Side-chain swaps in a nanobody against a bacterial SIGNAL peptide protein

The target is a bacterial protein annotated as SIGNAL peptide protein: MRLIKIFVRLLLVSFSLNSFGEFKAEPTDIVGFWLSENKKGVVEIYPKGDAFEGKIVWVKDIYEGKADVKFDIHNPDKSKRKQPLIGLVNLKNFKFDGREWSGGTIYDPQKGKTYKAFMRLSKKDTMKLRGFIGISLFGRTEVWSRQKSATPDSYEKN

The starting nanobody, numbered sequentially like the target: QVQLQESGGGLVQAGGSLRLSCAASGSTFSDNIYGWYRQAPGKQRELLASITSSGITDYADSVKDRFTISRDNAKNTVYLQINSLKPEDTAVYYCNSLEMIVDEPDIQYWGQGTQVTVSS

Co-folded model of the target and the binder:
């Protein structure tokens, strides 16, 4: 009794790893919920006309019960200082150029300052956001992470 | 890694013009942000102009009407056109590159600089 099963399946997989590992983004890949690097806020990014905007949808101090509401108290426009942080549009006018979302601004309510910015995805769930005043080399890059909802994933334990 | 080499400096009379070049070698010219700085003796290094990977330009107020940054991705070269030169523009001019790397901190590269001297 000798049945020779010859499973000769020589699969020559031509593995063409892009040796650079570059993620190729589509315009709507930026859409969704993004936790800031300092983990104090979640921004929802959404399309607006031919551009993308973002609004604050979660604030750590509110979620933790340290405040019922937080206001934009450092806004350089005194008439805007009573607006809530939740729902505040803080990302404006980002346009995709095939590589990055650029030409837009980010408003930081903690400092009351607006920065020119661009965003680049390193992965579908990881964004680099560079904010700057004046010249783009005089700035800072933050890493934001995609979330499943307005509440950060670490709080949902999913 | 990126290497940067500036050229096009020299001695010029006030009111003259120069075109500075920054030749980049290395992997990711098209993805990088480029800028020009200058440093006069005894002064802090001053950021003058930048150009993003998407071609968006920005300028310091001190030079915005006289200086023009541009890039040629086919030649891996960044330019600074400097016009209507004044004695106070005398400095060493540096090219800078910022590389945003996947899952790593951003890296800056500096050239060795090119001297611009403006005579009155």
């Amino acid at each position: 009794m000798r049945l020779i099963k010859i499973f000769v399946r020589l699969l020559l997989v031509s593995f063409s790893l892009n040796s650079f590992g570059e993620f190729k983004a589509e315009p709507t890949d930026i859409v969704g919920f993004w936790l800031s690097e300092n983990k104090k806020g979640v921004v929802e990014i959404y399309p607006k006309g031919d551009a993308f905007e973002g609004k604050i949808v979660w604030v750590k101090d509110i979620y933790e019960g340290k405040a019922d509401v937080k206001f934009d108290i450092h806004n350089p426009d005194k008439s805007k200082r009573k607006q809530p942080l939740i729902g505040l549009v803080n990302l404006k006018n980002f346009k995709f150029d095939g590589r990055e979302w650029s030409g837009g601004t980010i408003y930081d309510p903690q400092k009351g300052k607006t920065y020119k910015a661009f965003m680049r995805l390193s992965k579908k769930d990881t964004m680099k956001l560079r904010g700057f005043i004046g010249i783009s080399l005089f700035g800072r890059t933050e890493v934001w992470s995609r979330q499943k909802s307005a509440t950060p994933d670490s709080y949902e334990k999913n | 890694q990126v290497q940067l080499q500036e050229s096009g400096g020299g001695l010029v009379q006030a009111g003259g013009s120069l075109r500075l070049s920054c030749a980049a070698s290395g992997s990711t010219f098209s993805d990088n942000i480029y800028g020009w700085y200058r440093q006069a003796p005894g002064k802090q290094r001053e950021l003058l102009a930048s150009i993003t990977s998407s071609g968006i330009t920005d300028y310091a107020d001190s030079v915005k009407d006289r200086f023009t940054i541009s890039r040629d991705n086919a030649k891996n070269t960044v330019y600074l056109q400097i016009n209507s030169l004044k004695p106070e523009d005398t400095a060493v001019y540096y090219c800078n590159s910022l590389e945003m790397i996947v899952d790593e901190p951003d890296i800056q590269y500096w050239g060795q600089g090119t001297q611009v001297t403006v005579s009155s």

All structures and outcomes here are computed, and none has been confirmed by experiment.

The first candidate is I33→G + I101→L. Relative to the starting design, which serves as the first reference, it is predicted to bind worse. The swaps remove a side chain in CDR1 and move a branch point in CDR3. Neither design docks convincingly, so contacts cannot explain the difference.

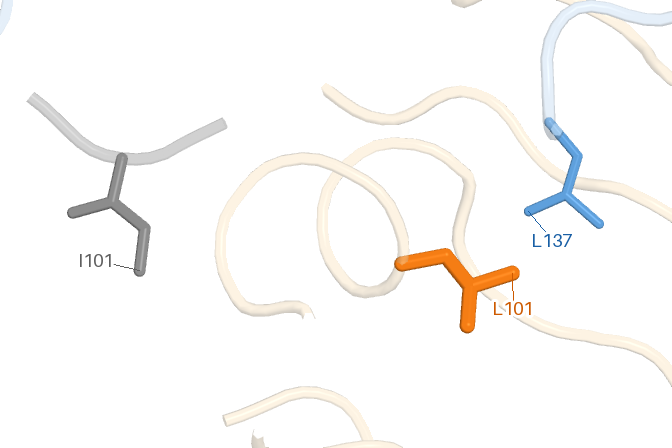
I101→L near target L137, with the old binder laid onto the new pose; close-ups show old side chains in gray, new ones in orange and target residues in blue. Throughout, dashed lines are the polar contacts of just the one model drawn; the description keeps to bonds found in a majority of the models.

Following Y34→M + I101→L, the binder is predicted to hold the target more tightly, and a credible pose appears. M34 in CDR1 grazes target L137, while L101 hydrogen-bonds to target K128 through a backbone contact. The leucine also featured in the previous candidate, so it does not guarantee a pose. Both swaps are kept in the new reference.

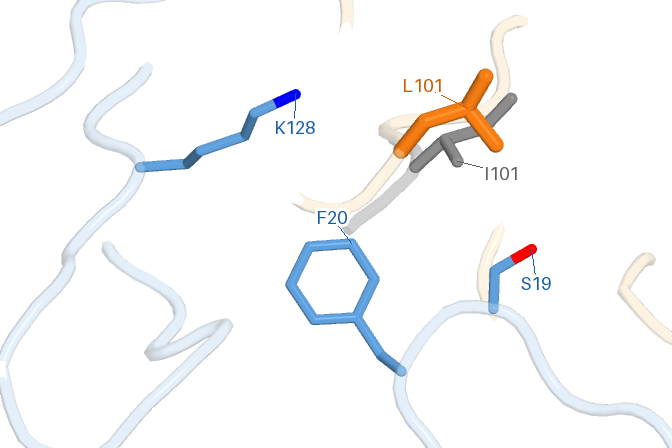
I101→L with target S19, F20 and K128.

Predicted binding after S30→A + I33→P + D103→G is weaker, and the pose becomes uncertain. In the reference, CDR1's S30 brushes target R99 and I33 rests on target F118 and L137, while CDR3's D103 forms a salt bridge with target K123. Losing either the branched hydrophobic side chain or the charge could be responsible.

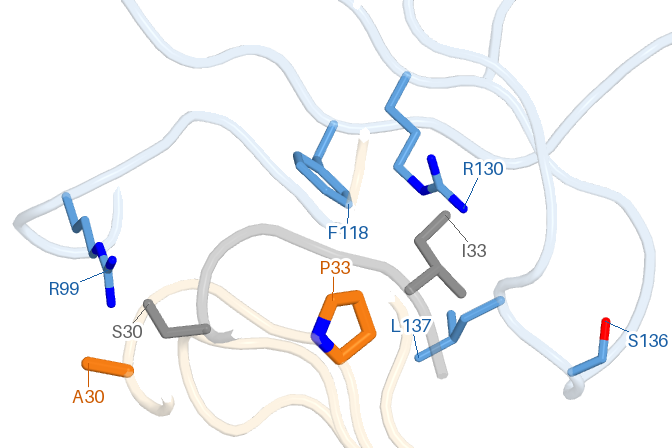
I33→P and S30→A with target R99, F118, R130, S136 and L137.

D58→N + Y59→V, both in CDR2, is predicted to render the binder less potent, and no reliable pose emerges. D58 pairs with target K116 and lies against target G134 and I135, whereas Y59 only skims I135. Asparagine has a similar shape to aspartate but no charge, which makes the salt bridge the likelier loss.

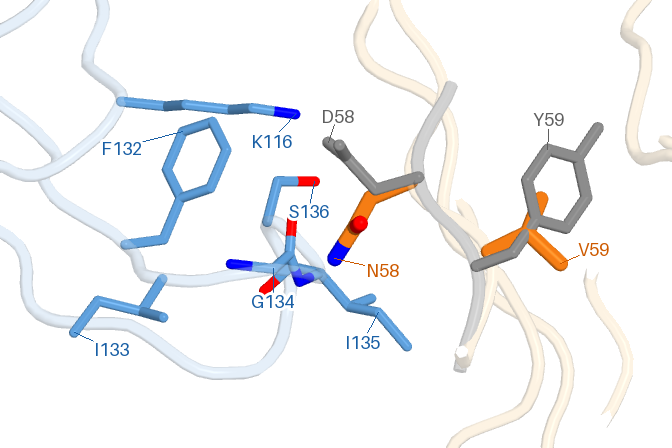
D58→N and Y59→V laid onto the reference pose, with target K116 and F132 through S136.

When I56→N + E99→D + V102→S is modeled, the complex is greatly stabilized. In CDR2, I56 barely reaches target S102 and G103, but N56 hydrogen-bonds to target E100 and S102, suggesting that this polar spot suits an amide. In CDR3, binder residue 102 trades packing on target S122 for a backbone hydrogen bond with target K128, and binder residue 99 has no lasting contact before or after.

Elsewhere, binder D31 gains a salt bridge to target R120, and binder T52 engages target E100 and F118. Binder D103 lets go of target K123, and binder E104 and D106 lose their bonds to K128. No single swap can be credited for this reorganization, and all three enter the reference.

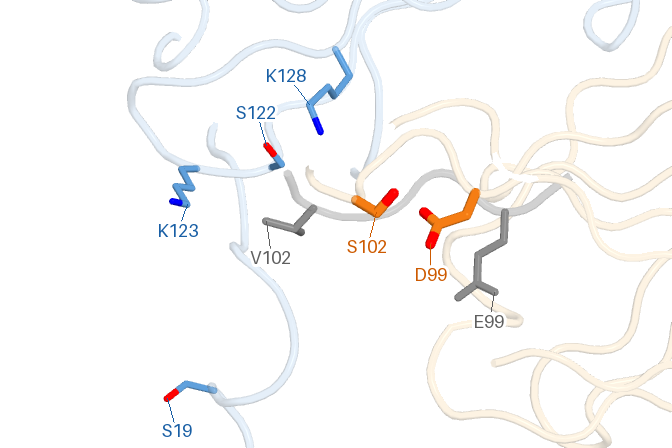
V102→S and E99→D with target S19, S122, K123 and K128.

If the binder takes on S50→A + Y59→F, its engagement with the target is expected to be enhanced. Each swap removes a hydroxyl from CDR2. A50 gives up serine's hydrogen bonds to target S136 but still sits against target L137, and F59 touches target I135 as lightly as tyrosine does. No new contact explains the gain, though a less polar surface may suit this hydrophobic loop. This candidate becomes the reference.

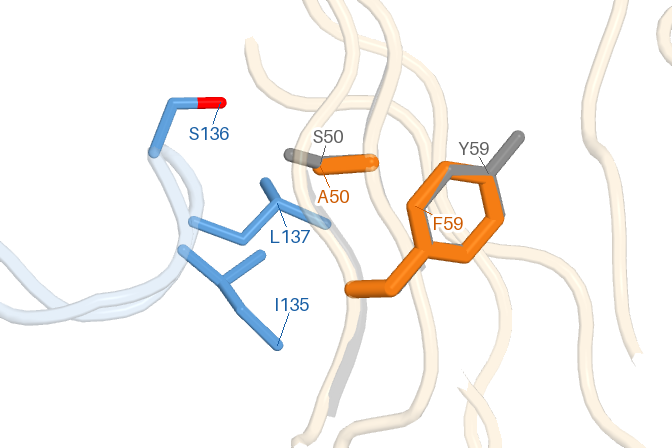
S50→A and Y59→F with target I135, S136 and L137.

Relative to the reference, I33→P + F59→Y + L101→P is predicted to bind far worse. P33 keeps target F118 but loses L137, and Y59 slips off target I135. P101 retains the backbone bond to target K128 without leucine's packing on R120 and K128. Binder D31 also loses its bridge to R120, and framework L47 leaves target F138. A few new contacts, including binder D103 with target K123, apparently do not compensate.

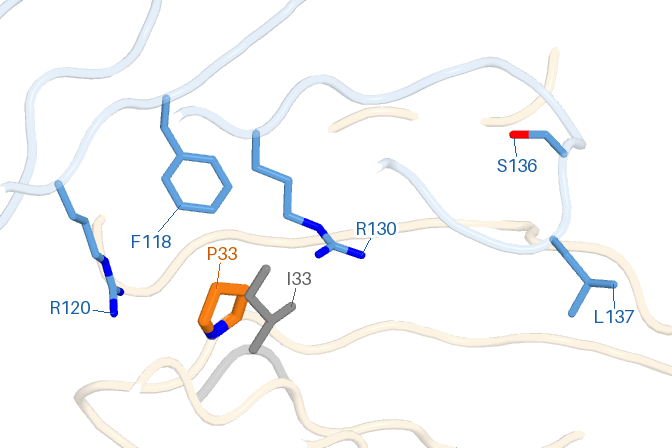
I33→P with target F118, R120, R130, S136 and L137.

Following P105→Y + D106→S, the binder is expected to bind much less tightly, and it has no dependable pose. These CDR3 residues normally lie on a target strand: P105 against T141 and V143, and D106 hydrogen-bonded to both the backbone and side chain of T141. D106 also forms a salt bridge with target R130. Serine cannot supply that charge, and tyrosine may be too large for proline's place.

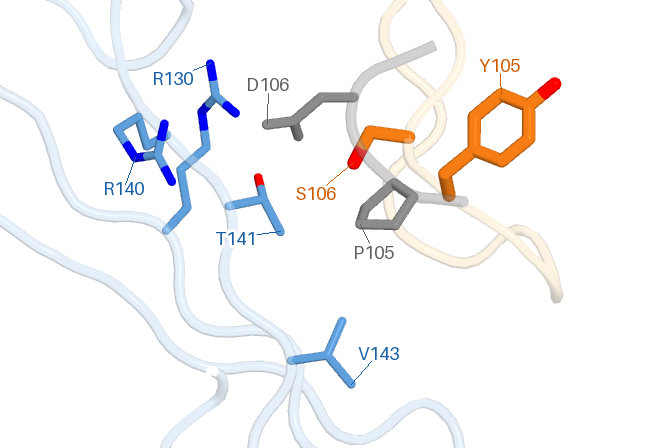
D106→S and P105→Y with target R130, R140, T141 and V143.

Modeled binding after L101→R + P105→T is weaker. Leucine packs against target R120 and K128, but R101 hardly meets K128, plausibly because it brings positive charge to a positive patch. T105 loses proline's hold on target T141 and V143. Binder M100 gains a backbone bond to K128, but binder T52 and N56 lose their hydrogen bonds to target E100.

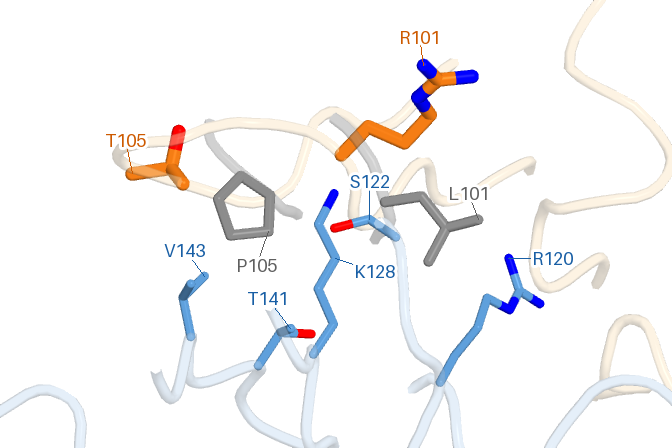
L101→R and P105→T with target R120, S122, K128, T141 and V143.

G35→M + T52→I + S102→N is expected to render the binder far less potent. The pose shifts, and M35 in CDR1 lacks even glycine's faint contact with target L137. I52 in CDR2 packs on target E100, F118 and F132, but cannot donate threonine's hydrogen bond to E100. Binder N102 turns from target K128 to G21 and S122. The bridge from binder D31 to target R120 also goes, so the added packing seems to come at the expense of the earlier fit.

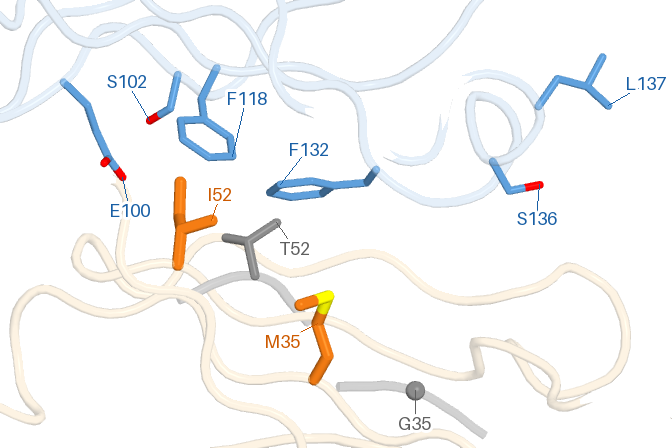
T52→I and G35→M with target E100, S102, F118, F132, S136 and L137.

When D31→S + S53→T + L98→D is modeled, the complex is strongly destabilized and loses its defined pose. Although CDR1's D31 lies near the like-charged target E22, it forms salt bridges with target R99 and R120, and CDR2's S53 hydrogen-bonds to both arginines. CDR3's L98 packs on target R130 and L137. The swaps thus remove a well-paired charge, may crowd its partners, and place an acid against a hydrophobic residue.

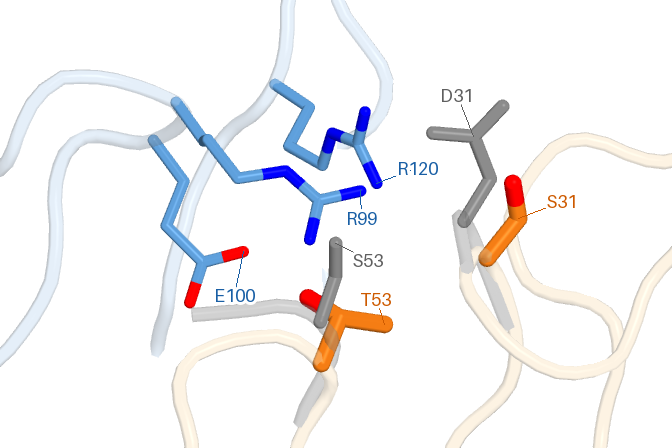
S53→T and D31→S with target R99, E100 and R120.

If the binder takes on F59→L + D103→F, its engagement is predicted to be severely impaired, with no trustworthy pose remaining. In the reference, F59 only grazes target I135, and D103 only grazes target K128. Such light contacts do not account for so large a drop.

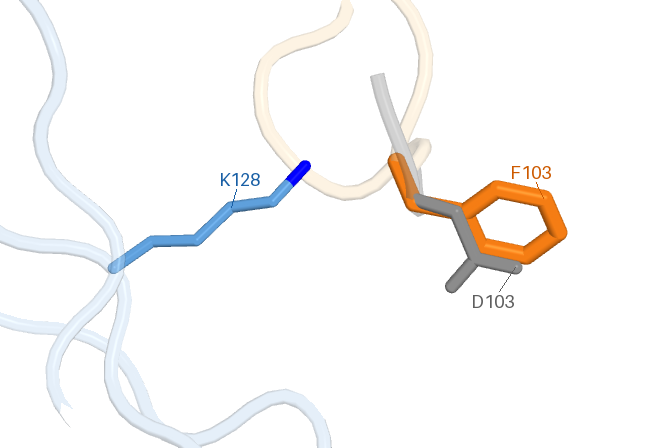
D103→F with target K128.

Relative to the reference, S54→N + N96→S is expected to bind worse. In CDR2, S54 hydrogen-bonds to both D97 and E100 of the target. The longer N54 bonds to the side chain and backbone of D97 but merely packs on E100, so serine may span the two acids better. Binder residue 96 in CDR3 skims target L137 either way, while binder D106 shifts its packing from target T141 to R140.

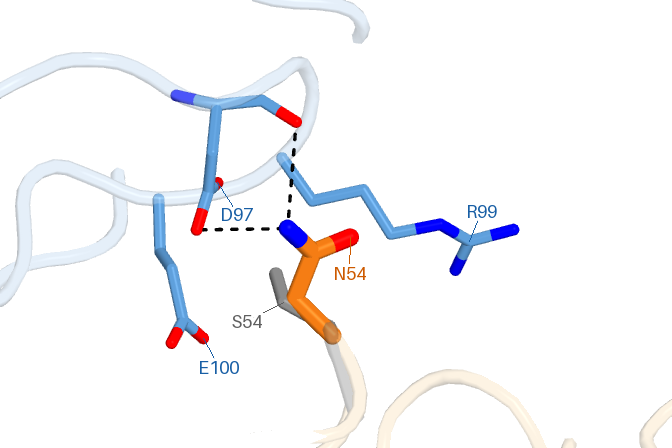
S54→N with target D97, R99 and E100.

Following F59→W + D106→A, the binder is predicted to bind much less tightly and finds no settled pose. Tryptophan enlarges a ring that scarcely touches target I135, and alanine can neither pair with target R130 nor offer a side-chain hydrogen bond to T141. Both replacements of D106 coincide with a lost pose, which points to the aspartate, although neither comes alone.

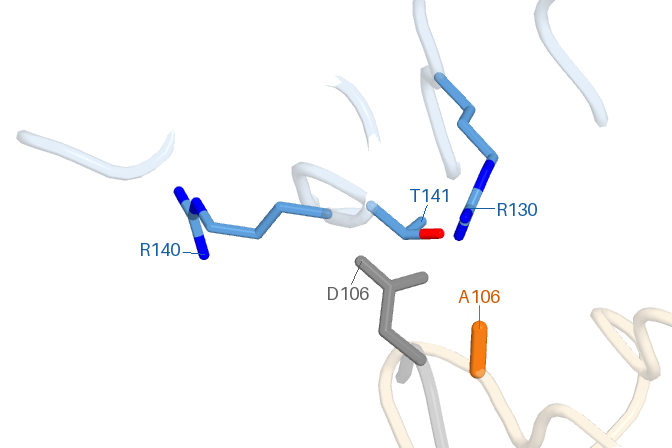
D106→A with target R130, R140 and T141.

Computed binding after T52→W + N56→R + D58→M is far weaker, and the docking is unreliable. In the reference, T52 and N56 hydrogen-bond to target E100, N56 also bonds to target S102, and D58 pairs with target K116. Three larger side chains probably overfill this part of CDR2, and methionine cannot replace the salt bridge.

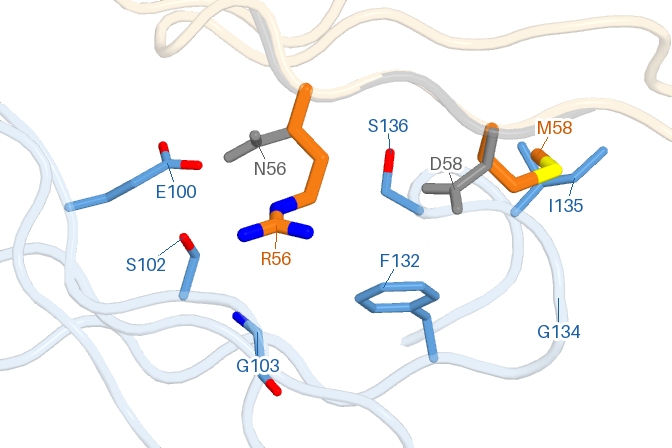
D58→M and N56→R laid onto the reference pose, with target E100, S102, G103, F132, G134, I135 and S136.

S53→W + S102→Q + D103→E is predicted to render the binder much less potent. Binder Q102 keeps the backbone bond to target K128, and E103 touches that lysine as faintly as aspartate does. The clear change is W53, which leans on target R99 in place of serine's hydrogen bonds to R99 and R120. That makes it the leading suspect.

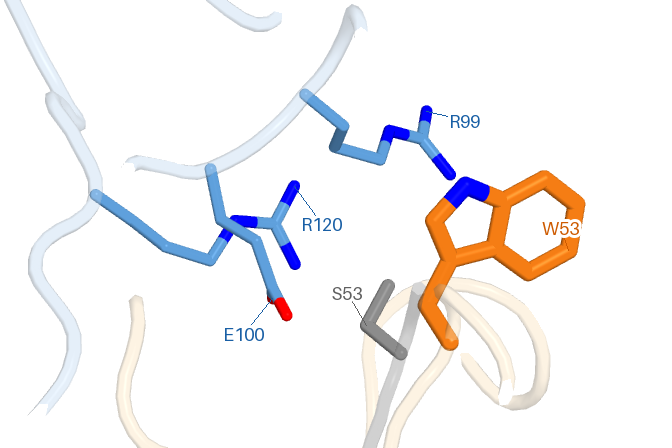
S53→W with target R99, E100 and R120.

When S53→L + S54→R + N56→Y is modeled, the complex is greatly destabilized. L53 likewise exchanges the arginine hydrogen bonds for packing on target R99. R54 gains a salt bridge with target D97 but no longer hydrogen-bonds to E100, and Y56 leaves target E100 and S102 for K116 and F132. Binder T52 loses its bond to E100, and binder D58 its bridge to K116. The new contacts seem a poor trade for the network they displace.

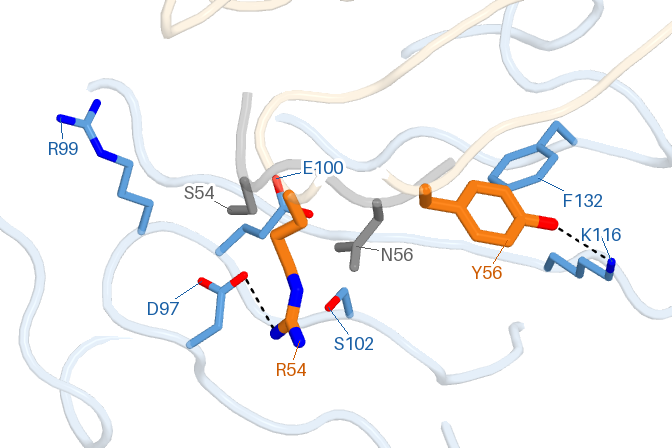
S54→R and N56→Y with target D97, R99, E100, S102, K116 and F132.

If the binder takes on S53→T + L98→G, its engagement is expected to be much reduced, and the pose is no longer well defined. Glycine removes the side chain that covers target R130 and L137. Threonine keeps a hydroxyl, but its extra methyl may fit poorly beside target R99 and R120. Both positions also change together in an earlier candidate, so their effects cannot be separated.

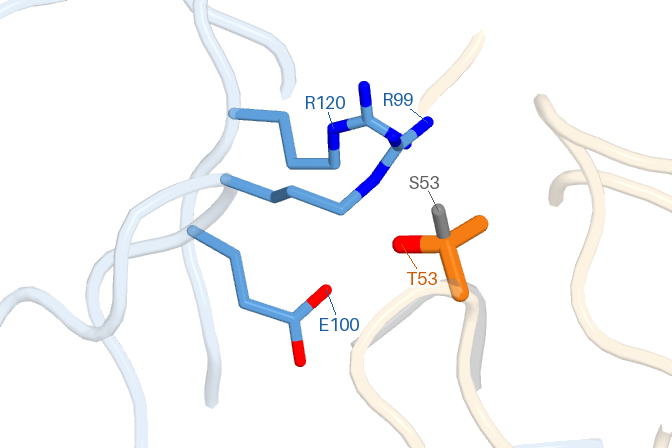
S53→T laid onto the reference pose, with target R99, E100 and R120.

The best design overall is the reference established by S50→A + Y59→F. It carries Y34→M + S50→A + I56→N + Y59→F + E99→D + I101→L + V102→S, has a confidently modeled interface, and is predicted to bind far better than the start.

Its sequence is: QVQLQESGGGLVQAGGSLRLSCAASGSTFSDNIMGWYRQAPGKQRELLAAITSSGNTDFADSVKDRFTISRDNAKNTVYLQINSLKPEDTAVYYCNSLDMLSDEPDIQYWGQGTQVTVSS

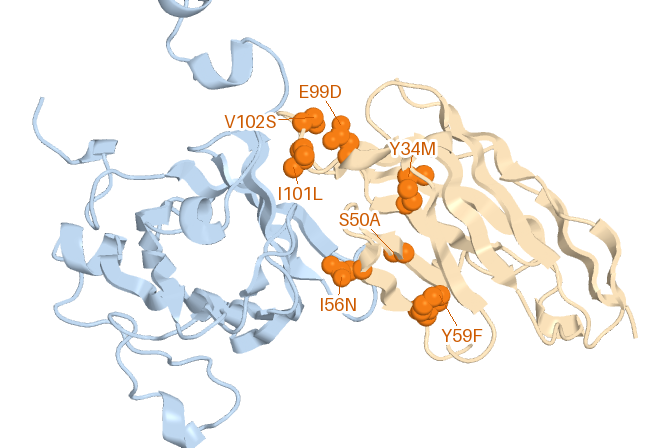
The final complex, with the target in pale blue, the binder in pale orange and the side chains that differ from the start as orange spheres.

For this target, the predictions favor acidic binder residues opposite its basic ones: D31 with R99 and R120, D58 with K116, and D106 with R130. They favor compact polar side chains in CDR2, where T52, S53, S54 and N56 hydrogen-bond to target D97, R99, E100, S102 and R120.

They also favor nonpolar cover for target F118 and the I135 to F138 loop, supplied by binder I33, L47, A50 and L98. In CDR3, M100, L101 and P105 lie across the target strands bearing R120, K128, R130, T141 and V143, with backbone hydrogen bonds tying binder residues 101 and 102 to K128.

Since every candidate combines swaps, the cautions for single positions are inferences. The predictions argue against neutralizing the three paired aspartates, enlarging the small polar residues of CDR2, putting proline at binder position 33 or 101, adding positive charge at 101, and stripping the hydrophobic side chain from 98.